# Substitutions in a minibinder against ribosomal protein eL33

The target is large ribosomal subunit protein eL33.

Target sequence: MVKGIVVQFRRGRRNYTPRHFLIDAGSKNKDEASKLVGKELIWTSPGKEKKHIKGKIAATHGNKGLVRAIFEKGLPGQAITTEVEVK

Starting binder sequence: SEEDEYREAIDGLIARIDELLPLASRRNARELRAIKRLAKRRKGAARSADELFAVMTLILRKVARFLKKVLAQ

Structure prediction before any mutation:
């Protein structure tokens, strides 16, 4: 089981609720990160009322192992620094 | 630039800490302030994109670990 951490949202000029994020999934370089492209992500809200938002790793980002993810729904701003599950 | 991107990410982490501070207990606030101070110091000392990325990753993982601990209580 691989876990990632939400680094920041990607600014969308048309989006009030961002769906695009940079994820640190522990990859050390672009080659490792590329193996994760296409995998599903699940973000689970913190707290008592669990909400699950699905996403997908769409591409590598840069050469240091970051990946870009696209979620089906926008994540709240408090998702930054929270974990996501990589399936 | 790569450097600018990582600086922006670190600034975003600092802003996230600032959002958490008014909600924190005295003990939790002390830990958050320590992470914030570390972030500012290491960002200011970094001299390359590689160093900035390392700072970003360090602070990201410290805040994530802190939140996981707090939410598990």
């Amino acid at each position: 089981m691989v876990k990632g951490i939400v680094v920041q949202f990607r600014r969308g000029r048309r989006n009030y609720t961002p769906r695009h994020f940079l994820i640190d999934a522990g990859s050390k370089n672009k080659d490792e990160a590329s193996k994760l492209v296409g995998k599903e992500l699940i973000w689970t809200s913190p707290g008592k009322e669990k909400k699950h938002i699905k996403g997908k790793i769409a591409a590598t980002h840069g050469n240091k192992g970051l990946v870009r993810a696209i979620f089906e729904k926008g994540l709240p701003g408090q998702a930054i620094t929270t974990e996501v599950e990589v399936k | 630039s790569e450097e600018d991107e990582y600086r922006e990410a670190i600034d975003g982490l600092i802003a996230r800490i600032d959002e958490l501070l008014p909600l924190a207990s005295r003990r939790n606030a002390r830990e958050l302030r320590a992470i914030k101070r570390l972030a500012k110091r290491r960002k200011g000392a970094a001299r390359s994109a590689d160093e900035l990325f390392a700072v970003m990753t360090l602070i990201l993982r410290k805040v994530a670990r802190f939140l996981k601990k707090v939410l598990a209580q």

All structures and binding effects described here are computed predictions, and none has been measured.

## F53→E

What happens when glutamate replaces F53 in helix 3 of the starting binder?

The modelled interface deteriorates sharply. F53 rests against target K64 and L66. Glutamate keeps the K64 contact and hydrogen-bonds to the target backbone at N63 and K64, but loses L66, while binder E5 and Y6 lose their contacts too. The new hydrogen bonds apparently cannot make up for the lost nonpolar packing.

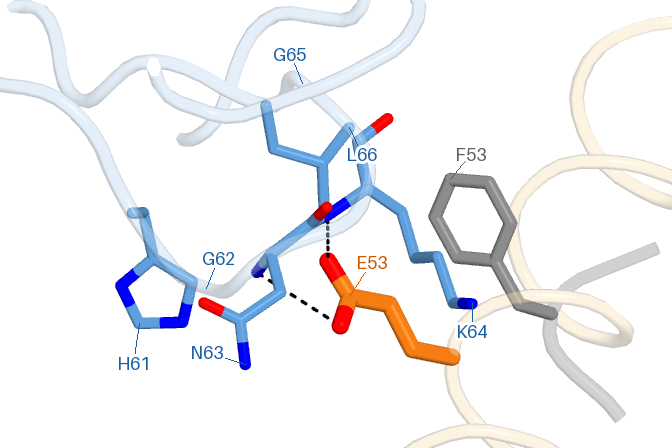
Binder F53→E, with the old side chain in gray, the new one in orange and target residues, including H61, N63, K64 and L66, in blue. In every panel, a dashed line is a polar contact in that particular model; the text follows the consensus of the predictions, so the two can differ.

## L60→H

How does histidine fare in place of L60, in the binder's helix 3?

It is predicted to be very damaging. L60 nestles among target I5, V7, D24 and T81, and the variant cannot be placed reliably on the target. A polar ring is probably a poor partner for the hydrocarbon side chains on this strand surface.

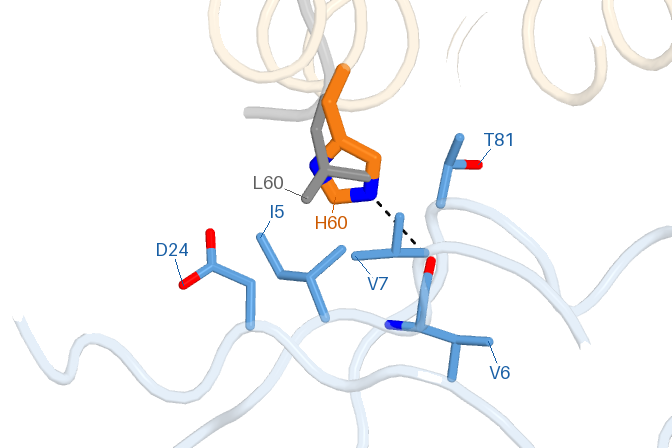
Binder L60→H beside target I5, V7, D24 and T81.

## L60→Y

What does tyrosine do at the same position?

This substitution is predicted to weaken binding greatly. No dependable binding arrangement emerges, so there are no new contacts to compare. Tyrosine offers plenty of nonpolar surface, which suggests that leucine's size and branched shape matter as well as its hydrophobicity.

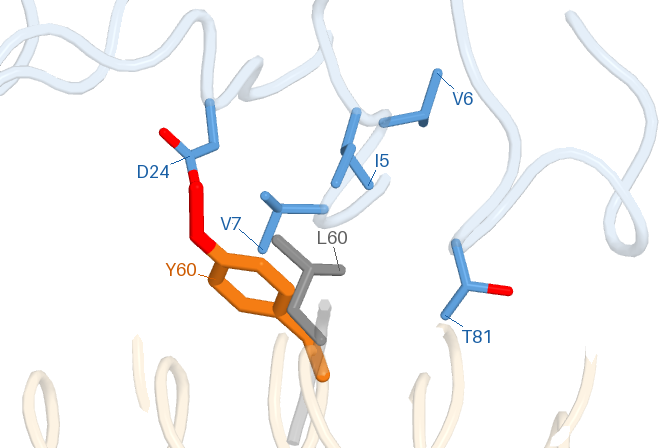
Binder L60→Y with target I5, V7, D24 and T81.

## E5→Y

And if tyrosine replaces E5, in the binder's helix 1?

The change is predicted to be very harmful, and the starting design remains the current lead. E5 lies against target H61 and hydrogen-bonds to it, whereas the variant's position on the target is uncertain. A bulky, neutral ring may be unable to reproduce the carboxylate's interaction with that loop.

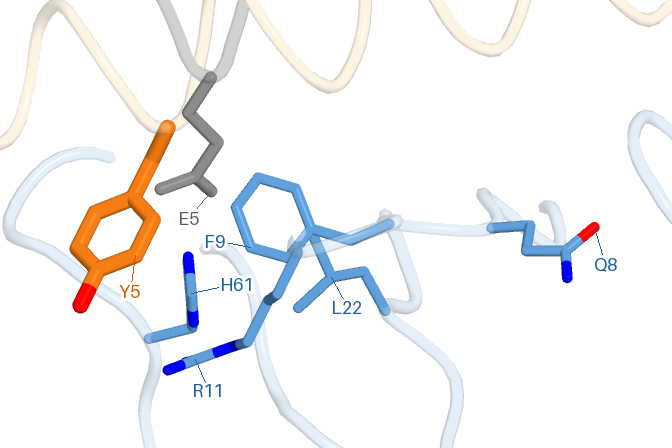
Binder E5→Y near target F9, R11 and H61.

## T57→R

What follows from exchanging T57, in the binder's helix 3, for arginine?

The modelled interface improves greatly, making this variant the current lead. Threonine only grazes target D24. Arginine forms a salt bridge with it and hydrogen-bonds to the backbone of target S27, while binder L67 gains contact with target T81. Length and positive charge both seem to suit this acidic spot.

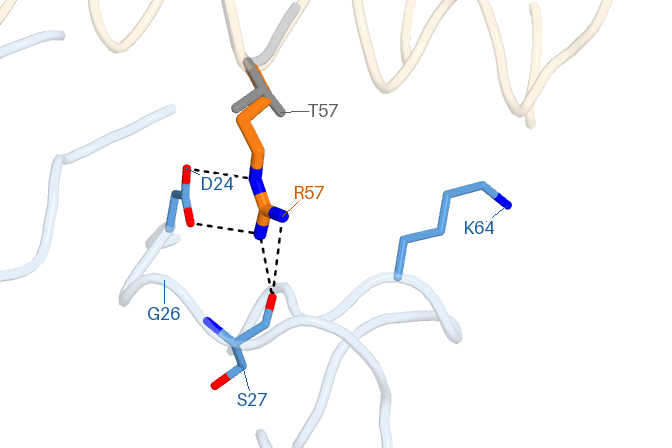
Binder T57→R alongside target D24, G26 and S27.

## L60→W

With R57 in place, how does the binder respond to tryptophan at position 60?

Predicted binding becomes much weaker. Leucine's fit against target I5, V7, D24 and T81 gives way to a complex too uncertain to interpret. Histidine, tyrosine and tryptophan all fare badly here, plausibly because rigid, flat rings fit this site poorly.

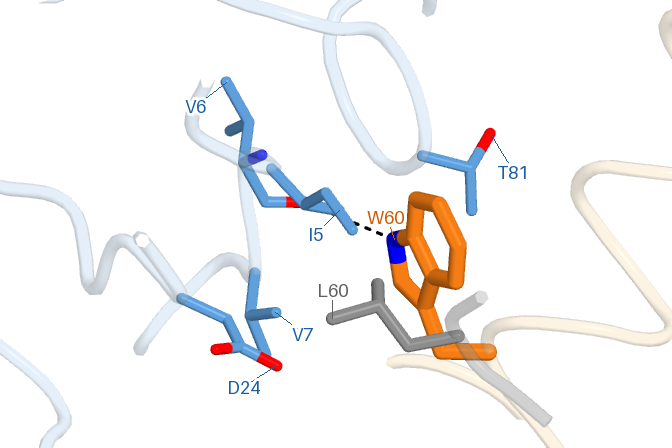
Binder L60→W among target I5, V7, D24 and T81.

## L71→Y

What is the effect of tyrosine in place of L71, near the end of the binder's helix 3?

It is predicted to be tolerated, without a clear gain, and is not carried forward. Either side chain leans on target P46, so the added ring and hydroxyl find no new partner. Binder R61 loses its salt bridge to target D24 at little apparent cost.

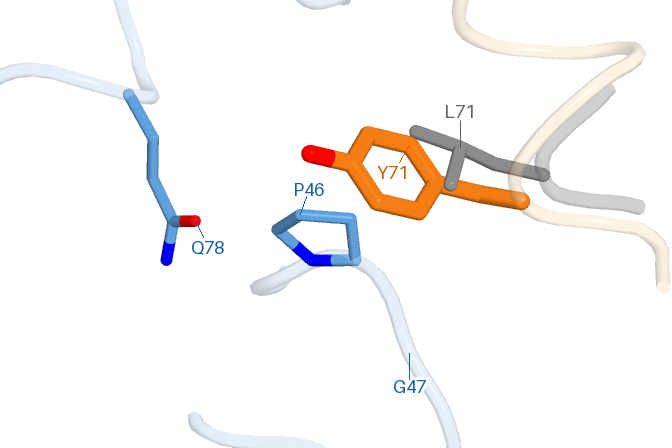
Binder L71→Y next to target P46, G47 and Q78.

## A9→W + R16→Y + F53→Y

What if binder A9 and R16 in helix 1 become tryptophan and tyrosine, while F53 becomes tyrosine?

The combination is predicted to be highly damaging. W9 reaches target L22 and L66, and Y53 keeps phenylalanine's contacts while adding a hydrogen bond to the backbone of target K64. Y16, however, trades arginine's hydrogen bonds to the target backbone at Q78 and I80 for contact with T81. Binder E2 and Y6 also let go of target K64. These losses may outweigh the gains, though no single substitution can be blamed.

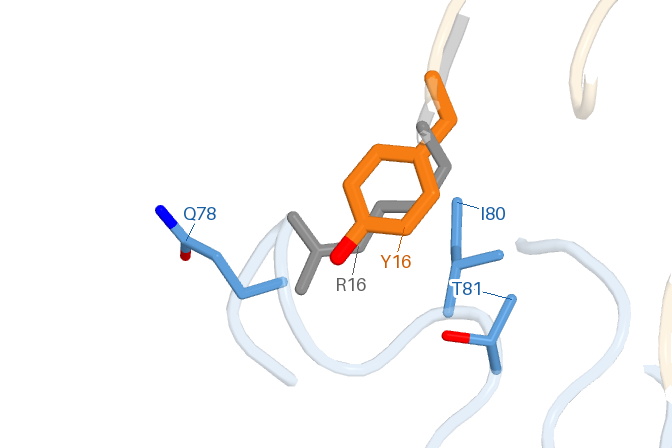
Binder R16→Y with target Q78, I80 and T81.

## E2→A + F53→D + K68→R

How does the binder fare with alanine at position 2 in helix 1, plus aspartate at 53 and arginine at 68 in helix 3?

The modelled interface deteriorates severely. In the current lead, E2 and K68 form salt bridges with target K64 and E83 respectively, and F53 covers target K64 and L66. The variant has no trustworthy placement. Losing the ring is a plausible cause, given F53→E, but the effects are not separated.

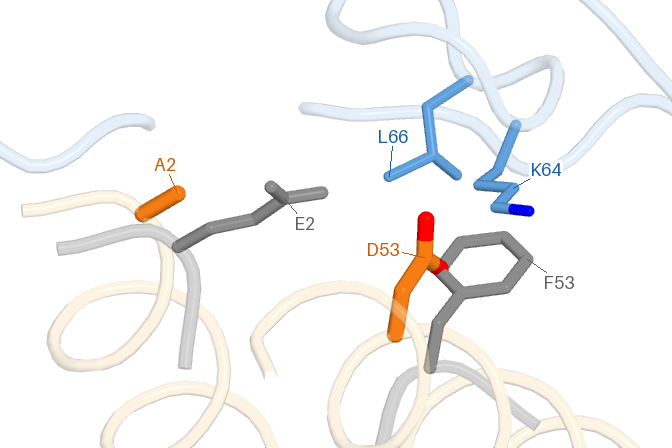
Binder F53→D and E2→A near target K64 and L66.

## R57→N

What happens when asparagine takes over from binder R57?

This is predicted to weaken binding substantially, so arginine stays. R57 engages target D24 and the backbone of target S27, while the variant's binding geometry is unresolved. Like threonine, asparagine is short and neutral, and it probably lacks the reach and charge for those interactions.

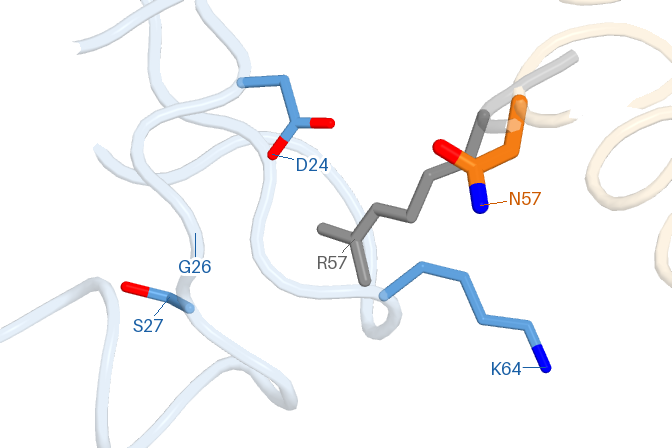
Binder R57→N beside target D24, G26 and S27.

## E3→S + L67→T + L71→Y

What comes of combining serine at binder position 3 in helix 1 with threonine at 67 and tyrosine at 71 in helix 3?

Together they are predicted to be advantageous, and all three enter the current lead. Position 3 has no lasting target contact before or after. T67 hydrogen-bonds to target T81, which leucine simply rested against, and Y71 keeps target P46 while hydrogen-bonding to Q78. Binder R16 also settles against target I80 and T81.

The hydroxyl groups seem to suit these polar partners. Since L71→Y alone makes little difference, the gain probably requires at least one of the other substitutions.

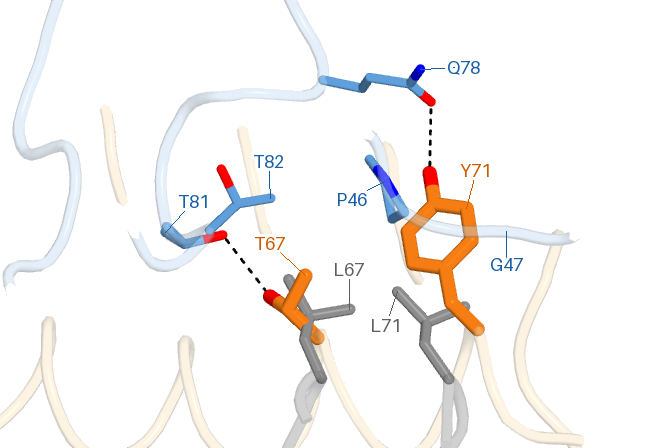
Binder L71→Y and L67→T with target P46, Q78 and T81.

## D50→W

How does tryptophan compare with aspartate at position 50, early in the binder's helix 3?

The swap is predicted to be harmless but no better, and D50 stays. Tryptophan still touches target K64 but cannot form aspartate's salt bridge, and binder M56 loses contact with target L66. That salt bridge appears dispensable, at least when a large ring takes its place.

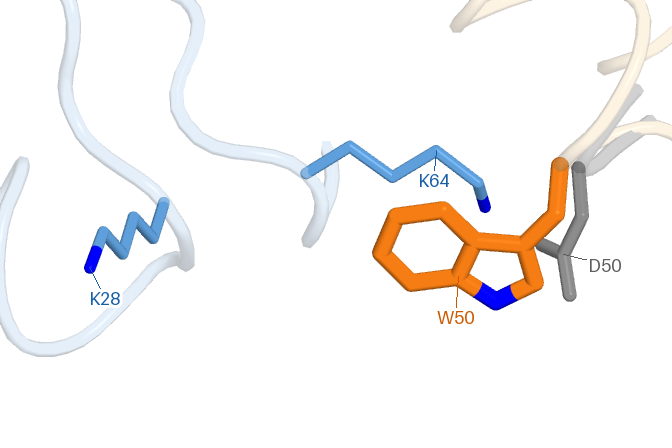
Binder D50→W near target K28 and K64.

## F53→M + K68→N + Y71→T

What do methionine at 53, asparagine at 68 and threonine at 71 do together in the binder's helix 3?

They are predicted to be strongly harmful. M53 still meets target K64 and L66, but N68 drops the salt bridge to target E83, and T71 loses target Q78 and only brushes P46. Although binder R57 gains contacts, binder E2 and E5 part from target K64 and H61. Both ends of the interface seem to loosen, and the cost cannot be assigned to one substitution.

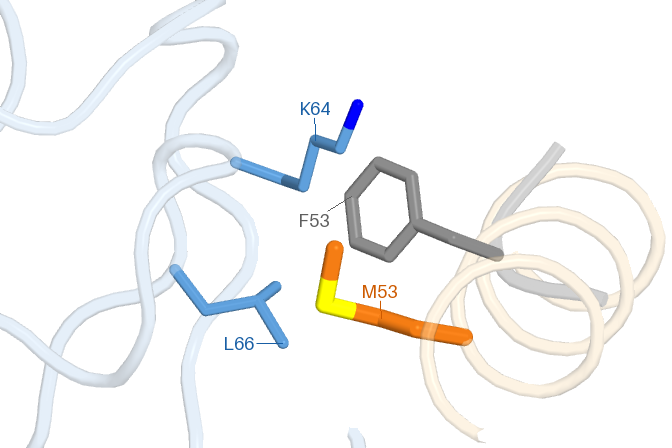
Binder F53→M beside target K64 and L66.

## M56→F

What changes when phenylalanine replaces M56 in the binder's helix 3?

The substitution is predicted to strengthen binding and joins the current lead. Methionine touches target L66, whereas phenylalanine lies against target V7 and F9. Binder E5 and A9 also gain contact with F9, suggesting that the new ring helps organize a nonpolar cluster. This appears to outweigh the loss of binder E5's packing with target H61, binder L60's with target T81, and binder R61's salt bridge to target D24.

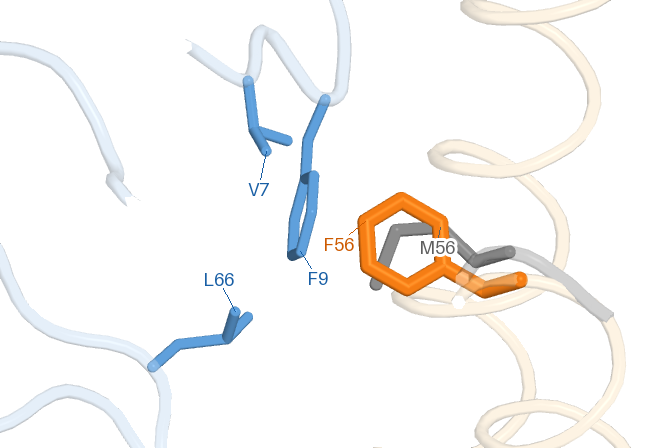
Binder M56→F with target V7, F9 and L66.

## D11→E

What does lengthening D11 to glutamate do in the binder's helix 1?

The modelled interface is essentially unchanged, and D11 is retained. Neither side chain holds a persistent contact with the target, and the charge stays the same.

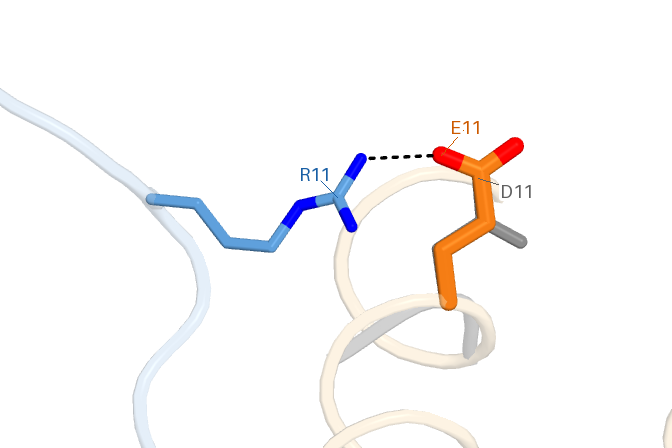
Binder D11→E shown with target R11.

## F53→E

How does glutamate at binder position 53 fare in the current lead?

It is again predicted to be very damaging. E53 now forms a salt bridge with target K64 but gives up phenylalanine's contact with L66. Binder R57 and Y71 gain contacts, while binder E5 loses its hydrogen bond to target H61 and binder F56 leaves target F9. Even a complementary charge seems a poor trade for the ring's packing.

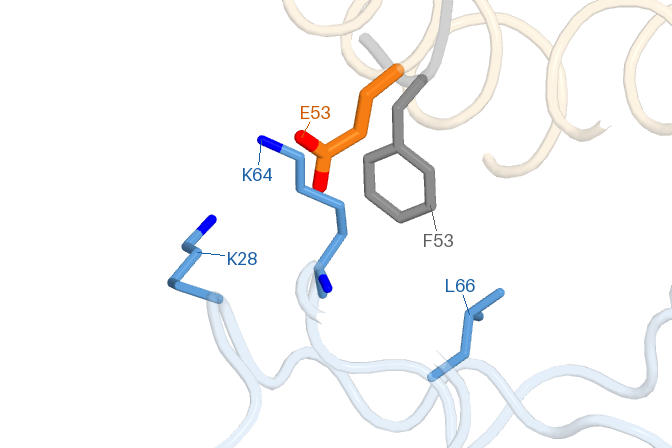
Binder F53→E near target K28, K64 and L66.

## A9→L

What results from enlarging A9 to leucine in the binder's helix 1?

Leucine is predicted to be tolerated, with no advantage, so alanine remains. It reaches target Q8 and L22 instead of F9, and binder E5 and F56 lose their F9 contacts as well. The gains and losses may roughly cancel.

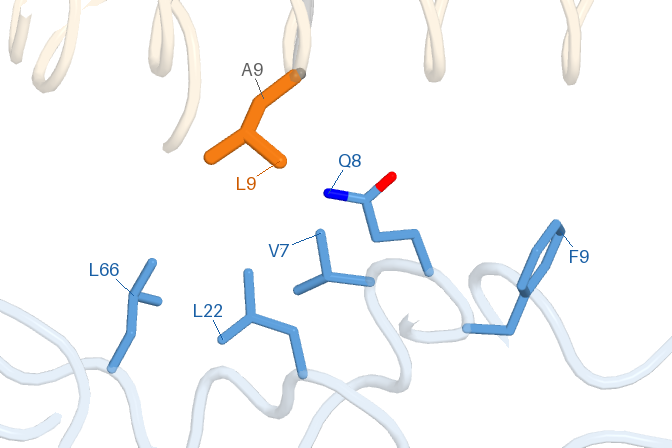
Binder A9→L among target Q8, F9 and L22.

## E8→L

And what does leucine do in place of the neighboring binder residue, E8?

Predicted binding is about the same, and the substitution is not kept. Glutamate's salt bridge to target R10 disappears, and leucine finds no stable partner. The pair may contribute little, as is common for salt bridges exposed to water.

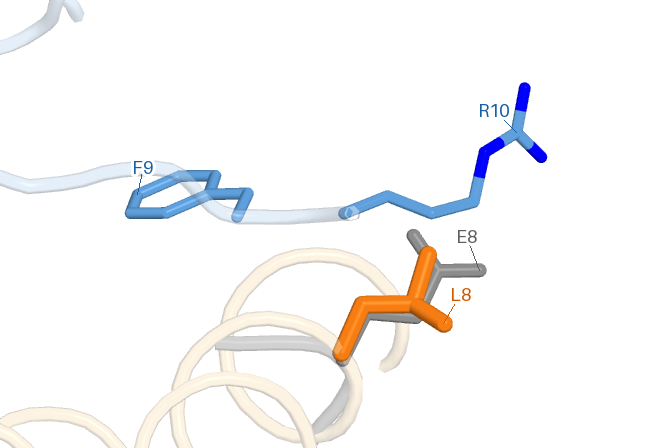
Binder E8→L beside target F9 and R10.

## E3→S + M56→F + T57→R + L67→T + L71→Y

The best design overall carries these five substitutions. Its interface is modelled with confidence and is predicted to be far better than that of the starting binder.

Final binder sequence: SESDEYREAIDGLIARIDELLPLASRRNARELRAIKRLAKRRKGAARSADELFAVFRLILRKVARFTKKVYAQ

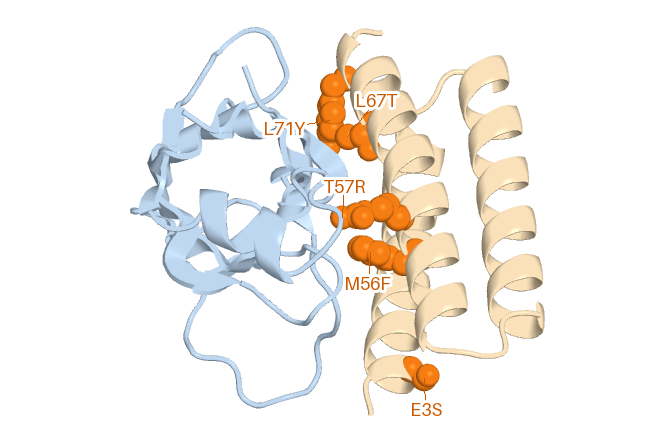
The whole final complex, with the target in pale blue, the binder in pale orange and the side chains that differ from the start as orange spheres.

## What does eL33 want from a binder?

The predictions favor a nonpolar core on the binder's helix 3: phenylalanine at 53 against target K64 and L66, phenylalanine at 56 against target V7 and F9, and leucine at 60 against target I5 and V7. Binder V63 and A64 extend this surface over target T81 and I5.

Around that core, they favor polar side chains that reach specific partners, most clearly arginine at binder position 57 for target D24 and S27. Binder T67 and Y71, favored as part of a combination, meet target T81 and the P46 and Q78 region respectively. In helix 1, binder E5 hydrogen-bonds to target H61, and binder R16 holds the target backbone at Q78 and I80, although R16 is never varied alone.

The predictions argue against an acidic residue at binder position 53, aromatic rings at 60, short neutral side chains at 57 and tyrosine at 5. Binder positions 8, 9, 11 and 50 accept the single substitutions tried, with no predicted gain.